The binder covered a patch on a methyltransferase from Eubacteriales, probably best viewed as a single sequence that may be just one domain of the enzyme. On this surface, strands carrying isoleucine and methionine side chains lay beside loops that offered further nonpolar groups, acidic side chains and exposed backbone.

Target sequence: MNKLTIEIYLPAVLQRFDVQVPADMKLSQITQLVSEALAQLSGSLYSADTFPILCDQKSGEILNINMTAWDLGLRNGSRLMLI

The binder was an antibody Fv, with a heavy chain (HC) and a light chain (LC) each numbered sequentially.

Starting design: VH: QVQLQESGPGLVKPSETLSLTCTVSGGSISIKKVWWGWIRQPPGKGLEWIGSIMYVGVARYNPSLKSRVTISVDTSKNQFSLKMNSMTAADTAVYYCARELLYRDDSNGAQYSVYLDYWGQGTLVTVSS VL: QSALTQPPSVSGAPGQRVAISCTGSSANIRGGNFVHWYQQLPRTAPKLLIYGNSNRPSGVPDRFSGSQSGTSASLVITGLQPEDEADYFCQSQLGNTTIPVFGTGTKVTVL

Nothing was tested at the bench: all structures and effects on binding came from a model. Each mutant was built on the best design so far, called the reference, and compared with it. Below, residues marked HC or LC belong to the binder, and unmarked ones belong to the target.

The first mutation was HC W35F, in CDR-H1, where the tryptophan lay against Ile62 and Ile83. When the mutant was compared with the reference, its predicted binding was judged worse. Phenylalanine kept Ile62 but no longer reached Ile83, and new contacts from HC Met54 to Met81 and from HC Leu102 to Ile62 did not compensate. The larger indole ring probably spanned this nonpolar surface better, and the starting design remained the reference.

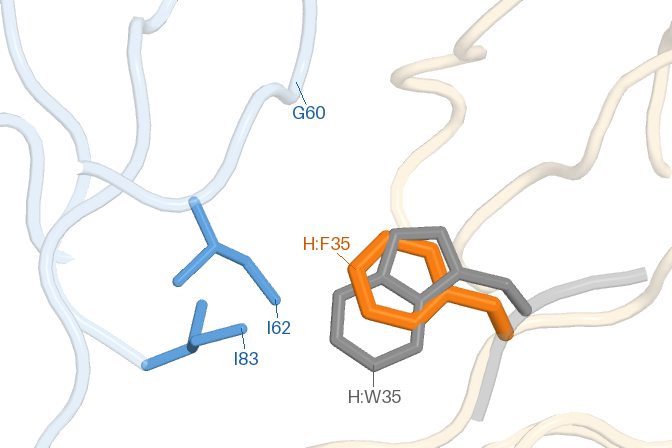
HC W35F is shown near Gly60, Ile62 and Ile83, with the old side chain in gray, the new one in orange and target residues in blue. These views use one predicted model apiece and draw its polar contacts as dashes; the discussion ignores those that don't recur across predictions.

In CDR-H2, HC M54L replaced a methionine that rested on Ile83. The mutation improved predicted affinity for the target. Leucine held the same contact, while elsewhere HC Lys32 gained a salt bridge to Asp49 and HC Val56 lost touch with Met81. Leucine has fewer rotatable bonds than methionine, so it may have offered similar nonpolar packing at a smaller cost in lost motion. This mutant became the reference.

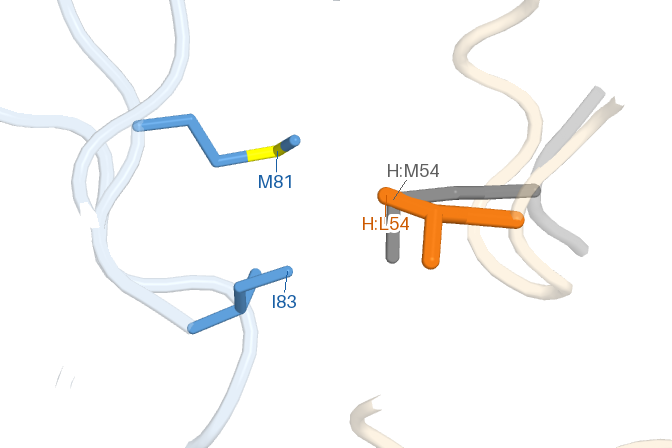
HC M54L is shown with Met81 and Ile83 of the target.

LC L94E put a charge in CDR-L3, in place of a leucine that had no lasting contact with the target. Modelled binding held at about the same level. The glutamate found no partner either, and the only gain was a hydrogen bond from HC Lys33 to the backbone of Phe51. The position seemed to lie outside the interface, and the mutation was not kept.

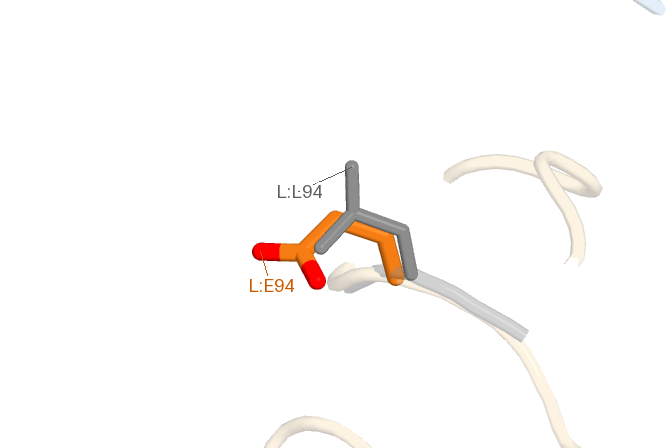
LC L94E is shown with no target residue near enough to be drawn.

HC L102S and HC A110F were made together in CDR-H3. The leucine had leaned on Ile53, and the alanine had only grazed Ile65 and Asn66. This double mutant was predicted to be a far weaker binder than the reference. The model could not place it reliably on the target, so there were no new contacts to read. Serine may have left a nonpolar site unfilled, or phenylalanine may have crowded the target's loop, but the pair could not separate these explanations. Both mutations were dropped.

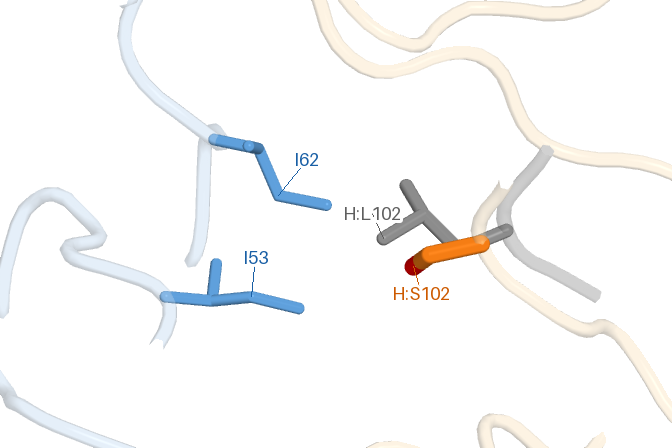
HC L102S, one mutation of the pair, is shown with Ile53 and Ile62.

HC A110G removed the methyl group from that same alanine at the edge of Ile65 and Asn66. In the model, this seemed to hurt binding. Glycine was just as marginal a contact, but neighboring HC Gln111 traded its hydrogen bond to the Ile65 backbone for one to Asn64. HC Tyr112 also picked up Ile53, and HC Lys33 bonded to the Phe51 backbone. Glycine allows more backbone conformations, so a looser CDR-H3 was a plausible cause. The alanine stayed.

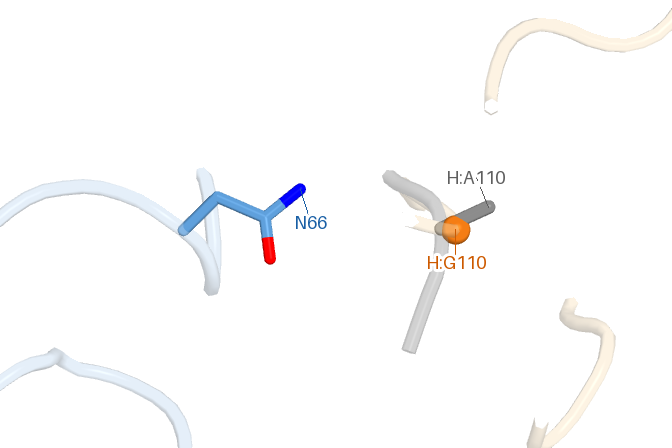
HC A110G is shown beside Asn66.

The next mutant combined HC K32V in CDR-H1 with HC L102I in CDR-H3. The lysine had formed a salt bridge with Asp49, and the leucine had contacted Ile53. Against the reference, the pair's computed binding was judged better. HC Val32 settled against Ala12 and Ile83, and HC Ile102 reached Ile62 as well as Ile53. Around them, HC Lys33 gained Ile83, HC Trp35 exchanged Ile62 for Gly60 and Met81, and HC Leu54 let go of Ile83. Broader nonpolar packing may have outweighed the lost salt bridge, especially as HC Lys33 still paired with Asp49. Neither mutation could be credited alone, and both entered the reference.

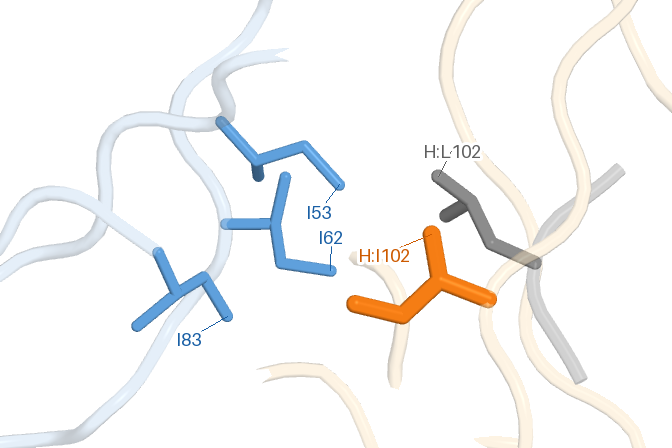
HC L102I, made together with HC K32V, is shown with Ile53, Ile62 and Ile83.

HC I102F then placed an aromatic ring where the isoleucine touched Ile53 and Ile62. It weakened predicted affinity. The ring kept both partners and added Phe51 and Ile83, while HC Arg104 gained Ile65 and HC Tyr112 gained Phe51. However, HC Gln111 lost its contact with Asn64 and its bond to the Ile65 backbone, and LC Thr98 lost its backbone bond to Glu61. The extra bulk probably shifted the binder off these polar contacts, a reminder that touching more of a target need not mean fitting it better. Isoleucine was retained.

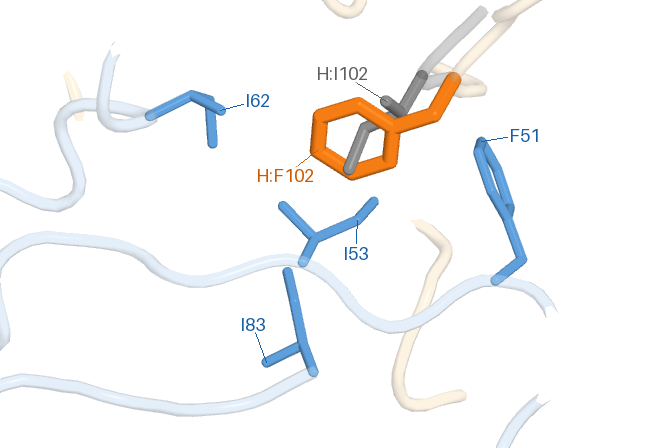
HC I102F is shown among Phe51, Ile53, Ile62 and Ile83.

Farther along CDR-H3, HC Y112P replaced a tyrosine that hydrogen-bonded to the backbone of Pro52 and lay against Ile53, Ile62 and Ile65. Predicted binding improved. Proline kept Ile62 and Ile65, and HC Arg104 took over the bond to Pro52, although HC Lys33 lost contact with Ile53. Because its ring restricts the backbone, proline may have steadied the loop in a suitable shape while still presenting a nonpolar face. This mutant became the new reference.

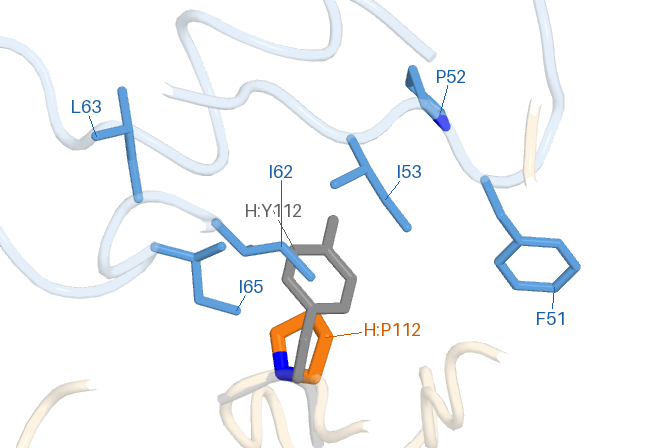
HC Y112P is shown with Phe51, Pro52, Ile53, Ile62, Leu63 and Ile65.

HC D106E lengthened an acidic CDR-H3 side chain that only brushed Phe51. The mutant was predicted to be about as effective a binder as the reference. Glutamate made the same glancing contact and nothing else moved, as might be expected when the charge is preserved at the rim of an interface. The reference was unchanged.

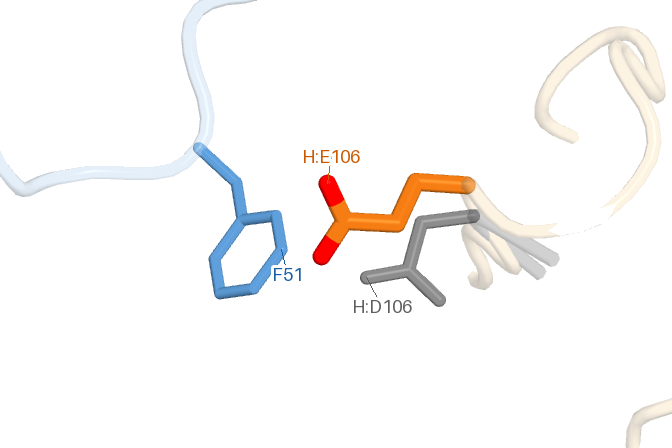
HC D106E is shown near Phe51.

In CDR-H2, HC V58T swapped a methyl group for a hydroxyl on a residue that touched Met81. The computed effect on binding seemed neutral. Threonine, similar in shape to valine, kept Met81 and added a hydrogen bond to the backbone of Gln57, but the salt bridge between HC Arg60 and Glu61 disappeared. Gain and loss may have cancelled, and the mutation was not carried forward.

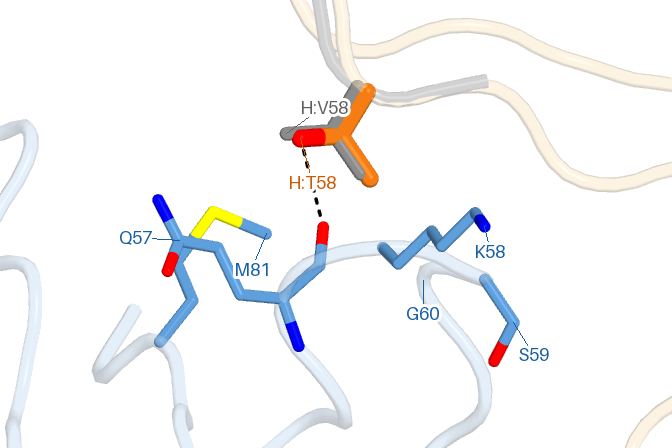
HC V58T is shown with Gln57, Lys58, Ser59, Gly60 and Met81.

LC T98Y altered a CDR-L3 threonine that bonded to Glu61 through both its backbone and its side chain, and also contacted Ile62. Set against the reference, its predicted binding was judged far worse. Tyrosine lay against Ile62 and Leu63 but made no bonds to Glu61. The HC Arg60 salt bridge to Glu61 went too, and HC Gln111 lost Asn64 and its bond to the Leu63 backbone. A short side chain apparently held its hydroxyl at the right distance, whereas the long ring disturbed contacts from both chains along this target loop. Threonine stayed.

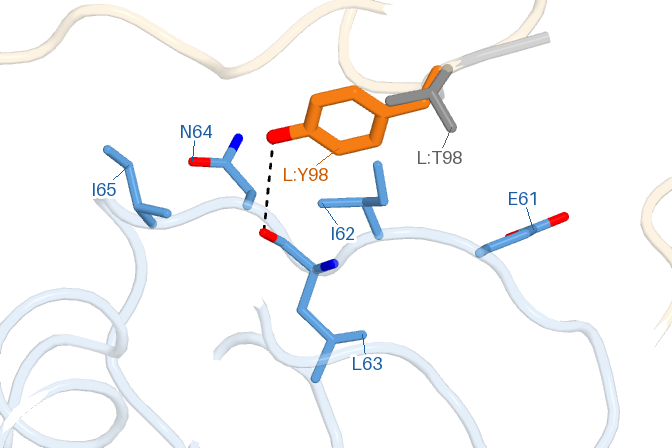
LC T98Y is shown beside Glu61, Ile62, Leu63, Asn64 and Ile65.

Back in CDR-H1, HC K33N replaced the lysine that paired with Asp49 and lay against Phe51 and Ile83. The mutation lowered modelled affinity. Asparagine made no persistent contact with the target. Lysine had probably served in two ways, with a charged tip for the aspartate and a hydrocarbon stem for the nonpolar residues, and a short neutral amide could offer neither. The mutation was discarded.

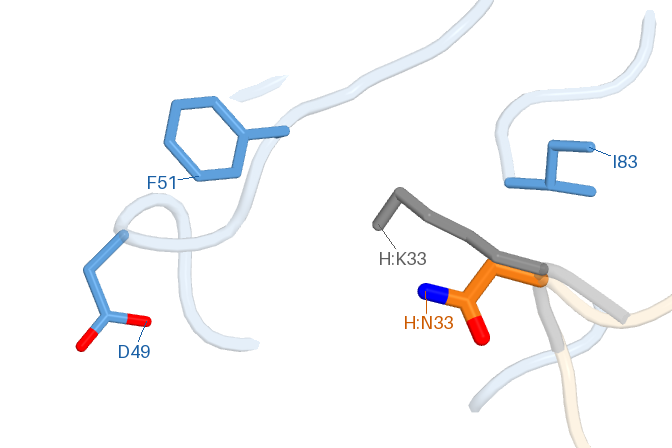
HC K33N is shown with Asp49, Phe51 and Ile83.

HC I102V trimmed one carbon from the isoleucine that sat against Ile53 and Ile62. Predicted binding worsened. Valine touched the same residues and nothing changed elsewhere, so the contacts alone did not explain the result. It may have filled the space less snugly. Since phenylalanine had also fared worse, the site seemed to prefer an intermediate size, and isoleucine was kept.

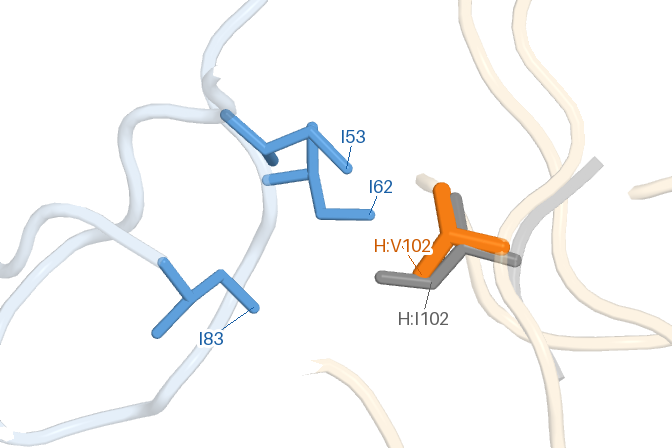
HC I102V is shown with Ile53, Ile62 and Ile83.

HC L54M and HC V56F were combined in CDR-H2. In the reference, the leucine now rested on Met81, and the valine on Tyr9 and Pro11. The mutant was computed to be a far weaker binder. The restored methionine contacted Ile83 instead, and the phenylalanine touched Pro11 and Met81 but not Tyr9. HC Trp35 lost Met81 and Ile83, and HC Tyr55 lost its hydrogen bond to the Pro11 backbone. The packing over the strands appeared to have been disrupted, though this mutant alone could not show which mutation was responsible. Neither was kept.

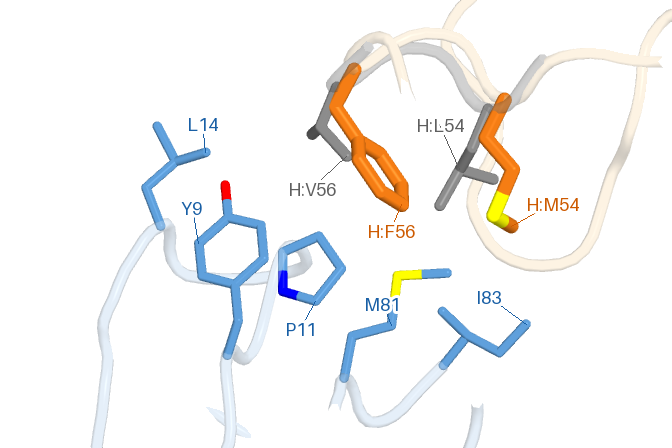
HC V56F and HC L54M are shown with Tyr9, Pro11, Leu14, Met81 and Ile83.

HC V56F was then made by itself, again replacing the valine against Tyr9 and Pro11. It seemed to hurt predicted binding, though less than the pair had. The ring kept both contacts and added Met81, yet HC Trp35 again lost Ile83 and HC Tyr55 again lost its bond to Pro11. Phenylalanine was probably too bulky to let its neighbors sit closely. The milder loss also suggested that methionine at HC position 54 had added a cost, in line with the earlier gain from leucine. The reference stood.

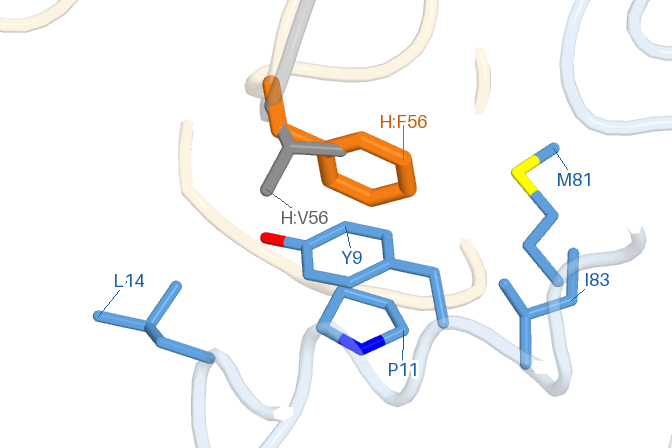
HC V56F alone is shown with Tyr9, Pro11, Leu14, Met81 and Ile83.

HC V56I was paired with HC Q111I. The valine had touched Tyr9 and Pro11, while the CDR-H3 glutamine had lain against Asn64 and bonded to the backbones of Leu63 and Ile65. Compared with the reference, modelled binding was judged far worse. HC Ile56 kept the valine's partners, but HC Ile111 merely skimmed Asn64, Ile65 and Asn66. Glu61 also lost its salt bridge with HC Arg60 and its side-chain bond from LC Thr98. An isoleucine side chain cannot form hydrogen bonds, which made the loss of glutamine a likely contributor, but neither mutation was tested alone. Both were dropped.

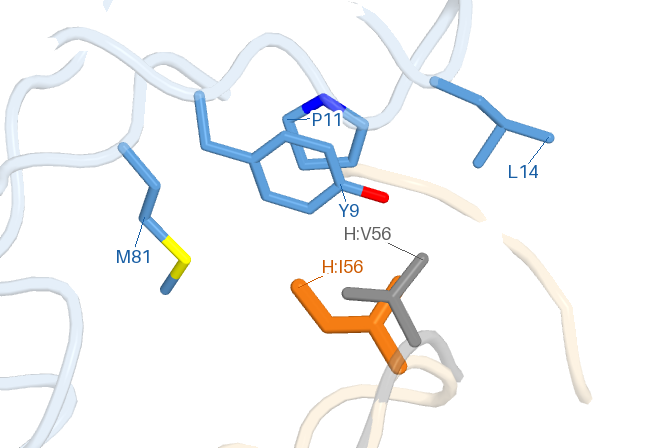
HC V56I, made together with HC Q111I, is shown with Tyr9, Pro11, Leu14 and Met81.

The best design overall carried HC K32V, M54L, L102I and Y112P, with the LC unchanged. It was predicted to bind far better than the starting design, and its interface was modelled with confidence.

Final design: VH: QVQLQESGPGLVKPSETLSLTCTVSGGSISIVKVWWGWIRQPPGKGLEWIGSILYVGVARYNPSLKSRVTISVDTSKNQFSLKMNSMTAADTAVYYCARELIYRDDSNGAQPSVYLDYWGQGTLVTVSS VL: QSALTQPPSVSGAPGQRVAISCTGSSANIRGGNFVHWYQQLPRTAPKLLIYGNSNRPSGVPDRFSGSQSGTSASLVITGLQPEDEADYFCQSQLGNTTIPVFGTGTKVTVL

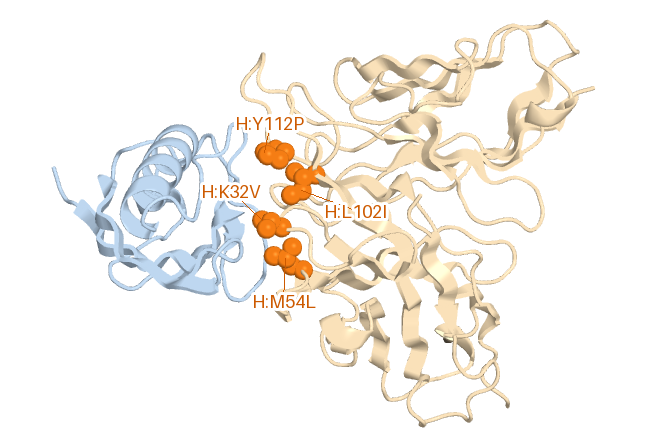
The whole final complex is shown with the target in pale blue, the binder in pale orange and the side chains that differ from the start as orange spheres.

Taken together, the predictions favored well-sized nonpolar side chains over the target's hydrophobic surface. Ile53, Ile62 and Ile65 were met by HC Ile102 and the compact, rigid HC Pro112. Met81 and Ile83 were covered by the broad ring of HC Trp35 together with HC Leu54 and HC Val32, although the valine's benefit was never isolated. Tyr9 and Pro11 suited the small HC Val56, while HC position 58 accepted valine or threonine.

Around that core, the predictions favored a long, positive side chain at HC position 33 for Asp49 and a short hydroxyl-bearing one at LC position 98 for Glu61. The best design also used HC Gln111 to bond to the backbone of Leu63 and Ile65. LC position 94 and HC position 106 were indifferent to the changes tried. The changes to avoid were aromatic bulk at HC positions 56 and 102 or LC position 98, smaller side chains at HC positions 33, 35 and 102, and glycine at HC position 110. Added nonpolar contact was disfavored when it came at the expense of the hydrogen bonds along the target's loop from Glu61 to Ile65.